# Reading a nanobody interface one mutation at a time

The surface of interest combines a helix face, the edges of neighbouring strands and a connecting loop. Greasy patches lie close to polar and charged groups, so a binder has to satisfy both. The target is a DUF971 domain-containing protein from Chitinibacteraceae, and the sequence shown may be only one domain of it. The binder is a nanobody, a single antibody domain that reaches its target mainly through three loops, CDR1 to CDR3.

Everything said here about structure and binding comes from computation; none of it has been measured in a laboratory.

Target sequence: MNPVQLELTPKVLRVSWADLRAEFSFPQLRAECRCTECQAAWLQGEKPDIQPGLVVRDITLIGYYAIQLHFSDGHERGIFPWDYLYKLAINH

Starting binder sequence: QVQLVETGGGLVQAGGSLRLSCAASGNIDSIDLMGWFRQAPGKQRELVAAIYDFGLEQYADSVKGRFTISRDNTKGSVYLQMNSLKPEDTAVYYCAAVEDLFSDTPSYYWGRGTQVTVSS

Co-folded model of the target and the binder:
């Protein structure tokens, strides 16, 4: 389900669908990252070290399916499908 | 259950090429991500390359431009073309697959590994 609006602010990522609006903090997004590097770390028992002041510097669109988030800690492979973001929003 | 079988490893001189294959069998309909990890002696297992079911490819910085991952979704197979091989690429290469990656309970599957040795 594709959103109707996406807004990156200094504090949050705002995503709006026709039926739902959500705000995601950057530490939350970093903790919920499921990219291949995060999966490799998790399988080795490692957790992300989420630094104070973490922000998303930039967003890359991945076709019509997802966004790639570029975190300020150098983690730039974070892939977030629109359906995953929607699921995170409704489970709060 | 998903089973993964790697083939294509071996000994090659520096500058050479190898192609790894990974065949997936079992209940593969829910596999969202497939890829390759490698482990050299005394080192942690590290990502080499991965491909999502929607086609996005991700590569470790150390292999960008030299390695290419591809996936045949109809056969449940993933391939790693390794060009311009260096002695530093010497490792056991493991195929991996992730089922239900974005769910609350993803499942992870690993192959037994295939040895790649690059002589100087």
């Amino acid at each position: 389900m594709n959103p109707v609006q996406l807004e990156l602010t200094p504090k949050v990522l705002r995503v709006s669908w026709a039926d739902l609006r959500a705000e995601f903090s950057f530490p939350q997004l970093r903790a919920e990252c499921r990219c291949t590097e995060c999966q490799a770390a998790w399988l080795q028992g490692e957790k992300p070290d989420i630094q104070p002041g973490l922000v998303v510097r930039d967003i890359t669109l991945i076709g019509y399916y997802a966004i790639q988030l570029h975190f300020s800690d150098g983690h730039e492979r974070g892939i977030f499908p629109w359906d995953y973001l929607y699921k995170l929003a409704i489970n709060h | 259950q998903v089973q993964l079988v790697e083939t294509g490893g071996g000994l090659v001189q520096a500058g050479g090429s190898l192609r790894l294959s990974c065949a997936a069998s079992g209940n593969i309909d829910s596999i969202d991500l497939m890829g390759w990890f490698r482990q050299a002696p005394g080192k942690q297992r590290e990502l080499v390359a991965a491909i999502y079911d929607f086609g996005l490819e991700q590569y470790a910085d150390s292999v960008k431009g030299r390695f290419t991952i591809s996936r045949d979704n109809t056969k449940g197979s993933v391939y790693l073309q390794m060009n311009s091989l260096k002695p530093e690429d010497t490792a056991v290469y493991y195929c991996a697959a992730v089922e239900d990656l974005f769910s609350d309970t993803p499942s992870y599957y690993w192959g037994r590994g295939t040895q790649v040795t690059v002589s100087s």

Numbers run sequentially along each chain, so they differ from standard antibody numbering. On the target, helices supply T36, E37, Q39, A40, L43, Q44, Y84, K87 and N91. Strands supply I62, Y65, A66, Q68, I79 and P81, and loops add R34, C35 and R77. For the starting binder, the model offers no placement on this surface that can be trusted. The starting binder is the first template, and each step mutates the best design so far.

## Step 1: F54→I, L101→Y and D104→Y

F54 sits in the binder's CDR2, while L101 and D104 sit in CDR3. Compared with the template, the predicted affinity of this triple variant for the target is lower, so the template stays as it was. Neither the old nor the new side chains have a reliable modelled position, so no contact can explain the result. The mutations trade an aromatic ring for a branched aliphatic chain, an aliphatic chain for a ring, and an acid for a neutral phenol. Losing the negative charge of D104 may matter, but the three changes arrive together and none can be blamed alone.

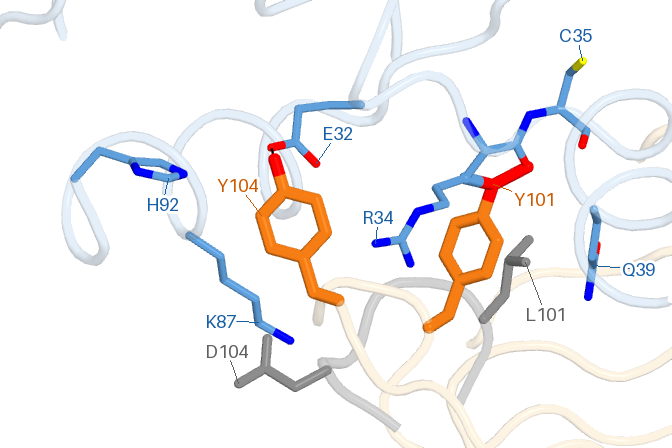
Close-up of L101→Y and D104→Y, with the old side chains in gray, the new ones in orange and target residues E32, R34, C35, Q39, K87 and H92 in blue. Dashes in these pictures mark polar contacts in a single prediction; the text follows the consensus of the predictions, so the two can differ.

## Step 2: L56→F

Position 56 is in the binder's CDR2. The complex formed with L56→F is likely no different from the one formed with the template, and the mutation is not carried forward. Leucine and phenylalanine are both hydrophobic, though the ring is larger and flatter. That shared character may be why the prediction hardly moves. With no dependable placement before or after, the contacts cannot test the idea.

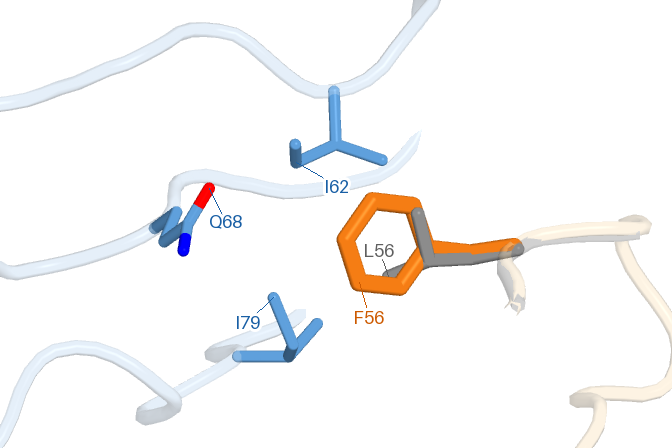
Close-up of L56→F with target residues I62, Q68 and I79.

## Step 3: Y52→L

Y52 is another CDR2 residue. According to the prediction, Y52→L makes the binder worse at holding the target, and the template is kept. Tyrosine offers both an aromatic ring and a hydroxyl group, and leucine has neither. Losing one or both is a reasonable suspicion, but the model places neither side chain reliably, so the contacts at this stage say nothing.

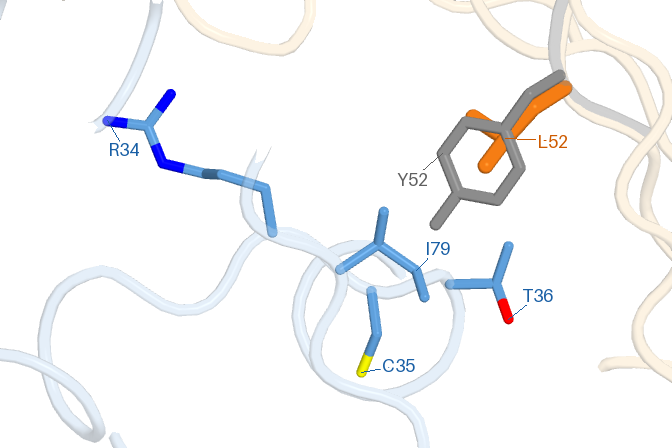
Close-up of Y52→L with target residues R34, C35, T36 and I79.

## Step 4: L101→F

This step returns to L101 in CDR3, now changed alone. The variant's predicted affinity for the target is lower than the template's, and the mutation is dropped. Phenylalanine keeps the hydrophobic character but adds bulk, so size may be the difficulty here. That reading also fits step 1, where tyrosine at this position was part of a losing set. Again, no trustworthy contacts are available to confirm it.

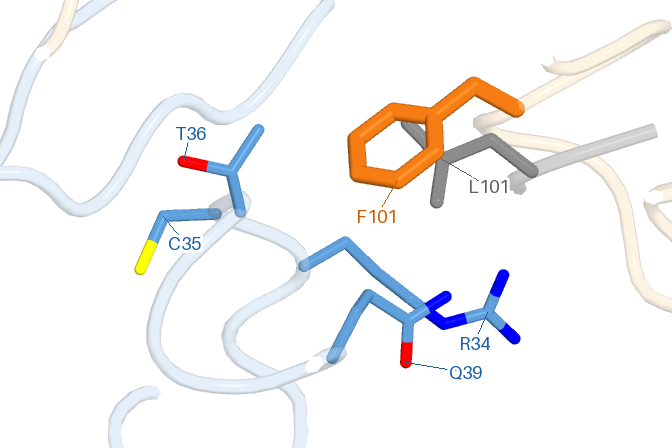
Close-up of L101→F with target residues R34, C35, T36 and Q39.

## Step 5: Y108→F

Y108 lies towards the end of CDR3. The complex formed by the target and the binder bearing Y108→F is likely tighter than with the template, so this variant becomes the new template. Before the mutation, the residue has no reliable placement. Afterwards, F108 rests against the target's Q39, A40 and L43. The mutation removes only a hydroxyl group, and a plausible reason for the gain is that a purely hydrophobic ring is more at ease beside A40 and L43.

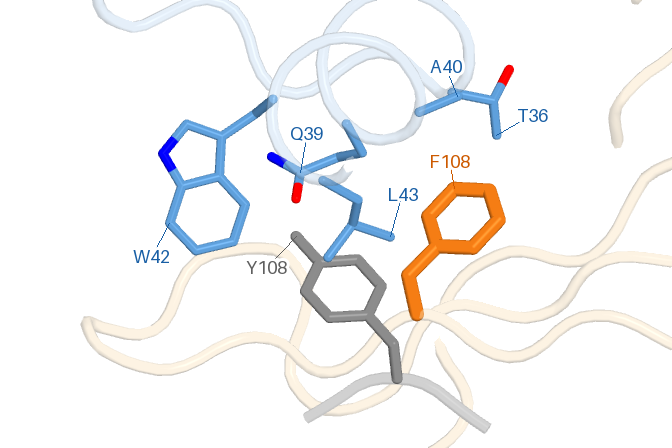
Close-up of Y108→F with target residues T36, Q39, A40, W42 and L43.

## Step 6: Q58→Y

Q58 is at the far end of CDR2. According to the prediction, Q58→Y makes the binder much worse at holding the target, so glutamine stays in the template. In the template, the Q58 side chain hydrogen-bonds to the backbone of the target's R77 and lies against that residue. With tyrosine, the model no longer gives a credible placement. Losing the glutamine's polar link to R77 may contribute, though without a new pose the size of the drop remains unexplained.

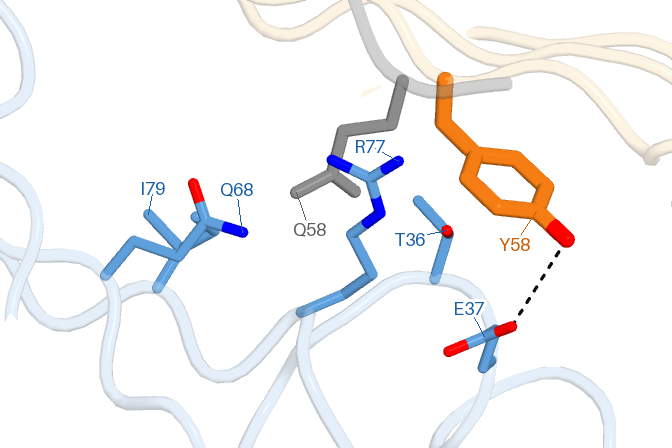
Close-up of Q58→Y with target residues T36, E37, Q68, R77 and I79.

## Step 7: L56→F, V98→W and S103→L

The first mutation is in CDR2 and the other two are in CDR3. Against the template, the predicted affinity of this triple variant is far higher, and all three mutations are carried forward. F56 covers the target's I62 and I79, just as L56 did. V98 had no steady target contact, whereas W98 hydrogen-bonds to the target's Q39 and lies against it. L103 keeps the backbone hydrogen bond to R34 that S103 made.

The surroundings adjust too. The binder's F37 moves from T36 to L43, R45 gains a backbone hydrogen bond to Q44, and A50 comes to rest on T36. In exchange, Q58 no longer lies against R77, and F108 leaves Q39. Tryptophan's large ring and polar N–H suit a neighbour like Q39, which makes V98→W a natural suspect. The three mutations were not separated, however, so the credit stays shared.

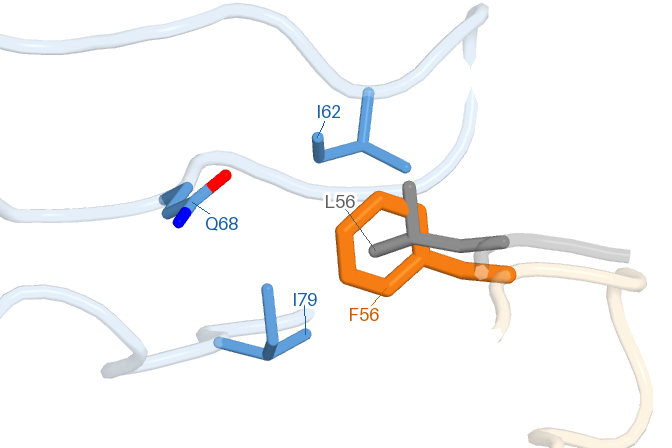
Close-up of L56→F with target residues I62, Q68 and I79.

## Step 8: Y52→N

Y52 in CDR2 is tested again on the new template. The complex with Y52→N is likely much looser than with the template, and the mutation is rejected. In the template, the Y52 side chain hydrogen-bonds to the backbone of the target's T36 and also rests on T36 and I79. With asparagine, no reliable placement remains. Asparagine is polar but small and has no ring, so it probably cannot replace tyrosine's coverage of I79.

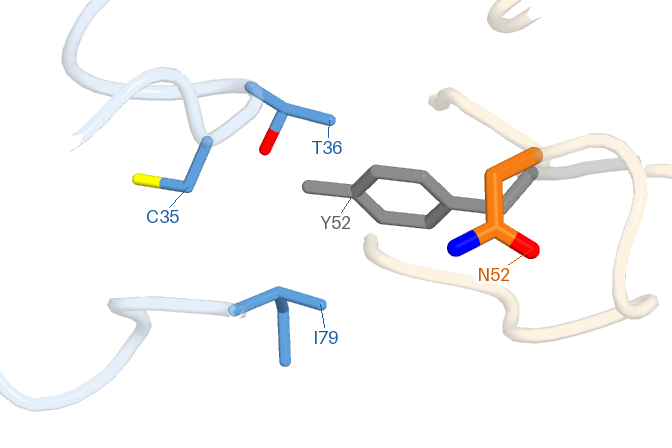
Close-up of Y52→N, laid onto the earlier design's pose, with target residues C35, T36 and I79.

## Step 9: Y52→F

This mutation keeps the ring at position 52 and removes only the hydroxyl. According to the prediction, Y52→F makes the binder much worse at holding the target, so tyrosine stays. The hydrogen bond to the backbone of T36 disappears along with the contacts to T36 and I79, and F52 sits against Y84 instead.

The whole pose shifts. The binder gains a contact from L47 to Q39, a salt bridge from D53 to K87 and a contact from F54 to P81. It loses L33 and A50 from T36, and F37 from A40. The hydroxyl therefore appears to matter as well as the ring.

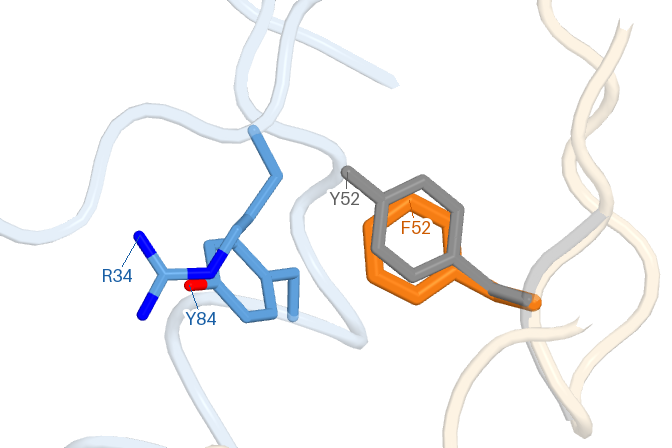
Close-up of Y52→F, with the old binder laid onto the new pose, and target residues R34 and Y84.

## Step 10: Q58→Y

The mutation from step 6 returns, now on a template that carries F56, W98 and L103. This time the variant's predicted affinity for the target is higher than the template's, and Y58 is carried forward. Q58 had hydrogen-bonded to T36 and to the backbone of R77 while lying against T36. Y58 gives up those hydrogen bonds but spreads over T36, E37 and R77.

Nearby, Y52 gains a hydrogen bond to T36 itself but no longer lies against it. Y59 loses a backbone hydrogen bond to R77, and D61 loses its salt bridge with R77. The broader aromatic contact may outweigh these losses. The reversal since step 6 shows that a mutation's predicted value depends on the design around it.

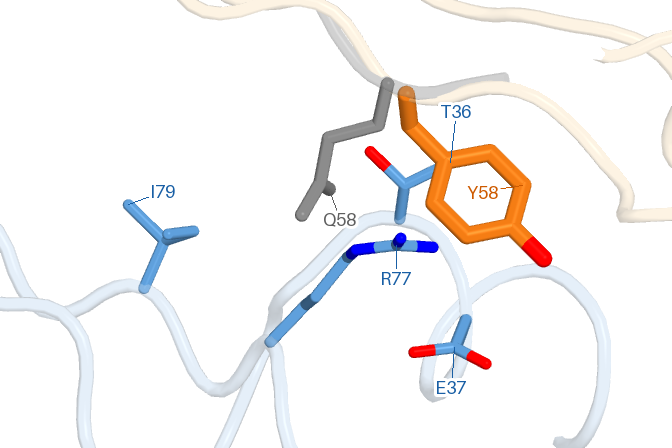
Close-up of Q58→Y with target residues T36, E37, R77 and I79.

## Step 11: Y58→R, F102→Y and L103→S

One mutation falls in CDR2 and two in CDR3. The complex with this triple variant is likely much looser than with the template, which is kept. Y58 had covered T36, E37 and R77, F102 had covered R34, P81 and Y84, and L103 had made its backbone hydrogen bond to R34. None of the replacements has a dependable placement. Arginine brings a positive charge close to the target's R77, a plausible source of repulsion, but the individual effects cannot be separated.

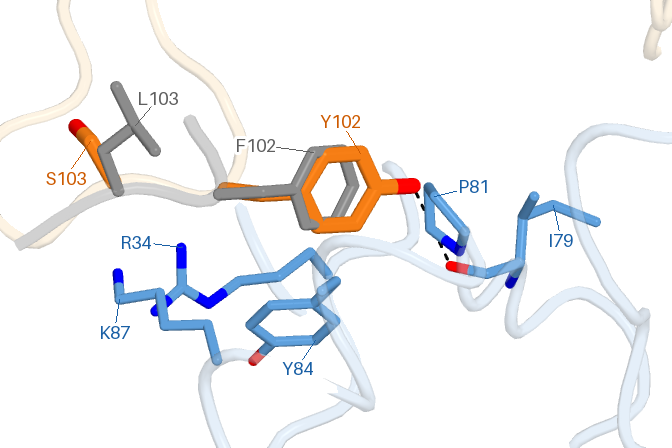
Close-up of F102→Y and L103→S with target residues R34, I79, P81, Y84 and K87.

## Step 12: A50→H

A50 sits at the start of CDR2. According to the prediction, A50→H makes the binder much worse at holding the target, and alanine is retained. The small A50 side chain fits against T36, but H50 has no reliable modelled position. Histidine is far larger, so crowding is the likeliest explanation.

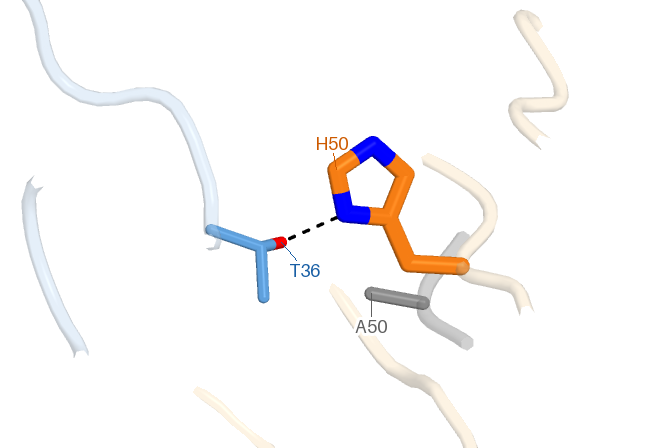
Close-up of A50→H with target residue T36.

## Step 13: Y58→E, W98→I and F108→Y

Here one CDR2 residue and two CDR3 residues change together. Compared with the template, the predicted affinity of the variant is far lower, and none of the mutations is kept. E58 hydrogen-bonds to T36 and to its backbone, but gives up contact with E37 and R77. I98 still touches Q39 without the hydrogen bond that W98 made. Y108 gains a hydrogen bond to Q39 and contacts with Q39 and W42, while keeping L43.

Elsewhere, L103 reaches K87, but F37 loses L43, L47 loses A40, and Y52 loses its hydrogen bond to the backbone of T36. Placing an acid near the target's E37 may be unfavourable, though this set cannot show which mutation costs most.

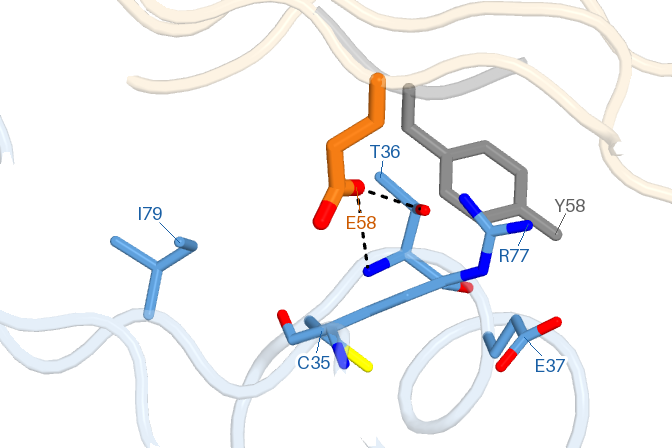
Close-up of Y58→E with target residues C35, T36, E37, R77 and I79.

## Step 14: F56→M

F56 in CDR2 becomes methionine. The complex with F56→M is likely looser than with the template, so phenylalanine stays. Both side chains rest on the target's I62 and I79, so the listed contacts do not explain the drop.

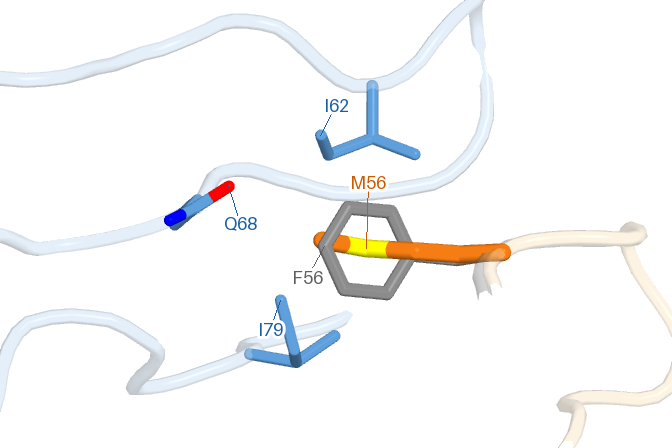
Close-up of F56→M with target residues I62, Q68 and I79.

## Step 15: Y52→I, Y59→D and F102→V

Two CDR2 residues and one CDR3 residue change. According to the prediction, this combination makes the binder much worse at holding the target, and the template stands. Y52 had hydrogen-bonded to T36 and its backbone while resting on I79. F102 had covered R34, P81 and Y84, and Y59 had only grazed R77. None of the new side chains has a credible placement. Two well-used aromatic residues become smaller aliphatic ones, which probably hurts, but the share belonging to each mutation is unknown.

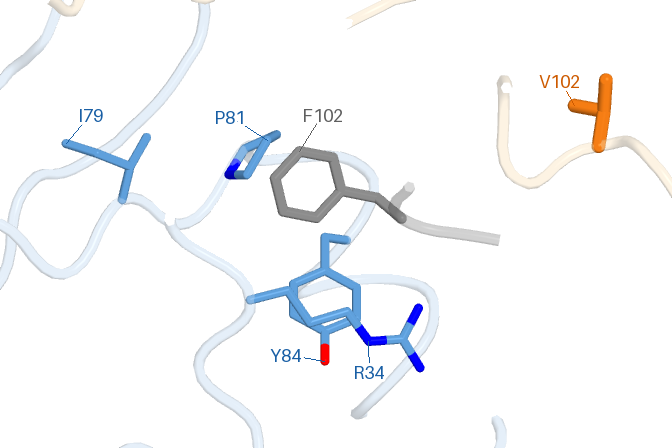
Close-up of F102→V, laid onto the earlier design's pose, with target residues R34, I79, P81 and Y84.

## Step 16: F102→I

F102 in CDR3 is now changed alone. The predicted affinity of F102→I for the target is far lower than the template's, and phenylalanine is kept. F102 had rested on R34, P81 and Y84, whereas I102 touches only D83.

The binder gains a hydrogen bond from Y58 to E37, and L101 gains a contact with Y84 and a backbone hydrogen bond to K87. It loses F37 from L43 and both Y52 hydrogen bonds to T36. A smaller side chain without a ring probably cannot cover the same surface.

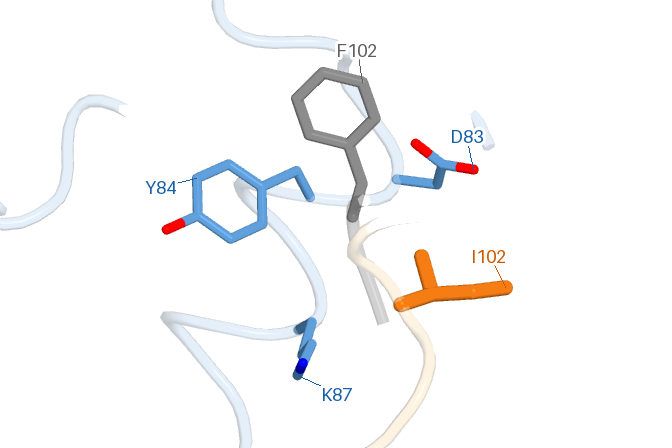
Close-up of F102→I, with the old binder laid onto the new pose, and target residues D83, Y84 and K87.

## The best design

The best design is the template set in step 10. It differs from the starting binder by L56→F, Q58→Y, V98→W, S103→L and Y108→F, and its predicted affinity is far higher than the starting binder's.

Final binder sequence: QVQLVETGGGLVQAGGSLRLSCAASGNIDSIDLMGWFRQAPGKQRELVAAIYDFGFEYYADSVKGRFTISRDNTKGSVYLQMNSLKPEDTAVYYCAAWEDLFLDTPSFYWGRGTQVTVSS

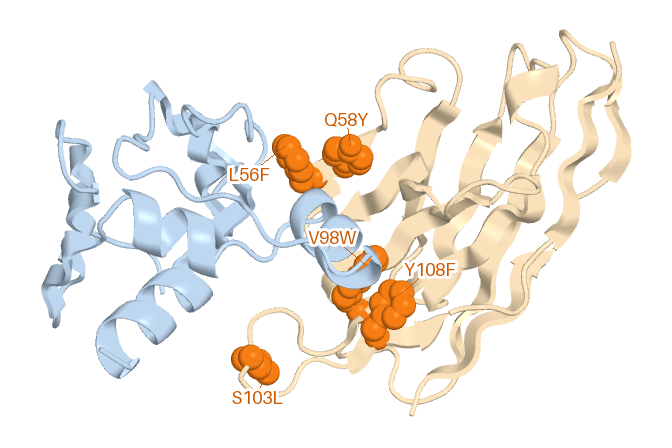
The whole final complex, with the target in pale blue, the binder in pale orange and the side chains that differ from the start shown as orange spheres.

## What this target wants from a binder

The predictions favor aromatic side chains in CDR2, centred on the target's T36 and the nearby I62 and I79. Position 52 has the clearest demand: tyrosine, with both ring and hydroxyl, since leucine, asparagine and phenylalanine each lose when tried alone. Position 50 favors a small residue, and histidine there is best avoided. Phenylalanine at 56 is preferred to methionine in the later template, although it was no better than leucine in the starting binder. F54 also covers I62, Y65, A66 and I79 in the final model, but its only test was in a group.

Tyrosine at 58 suits T36, E37 and R77 once the rest of the interface is in place. Arginine and glutamate there appear only in losing combinations, so the case against charge is suggestive rather than settled.

In CDR3, position 102 needs a large aromatic residue against R34, P81 and Y84, and isoleucine alone is predicted to be costly. Position 101 favors leucine over phenylalanine. Phenylalanine at 108 suits the hydrophobic L43. Tryptophan at 98, bonded to Q39, and leucine at 103 belong to the winning set, but neither was isolated. D104 forms a salt bridge with K87 in the final model, a good reason to keep its negative charge, though that too was tested only in company.

The broader lesson is to match hydrophobic rings to the greasy patches, preserve the polar links to T36 and Q39, and retest a promising mutation when its surroundings change.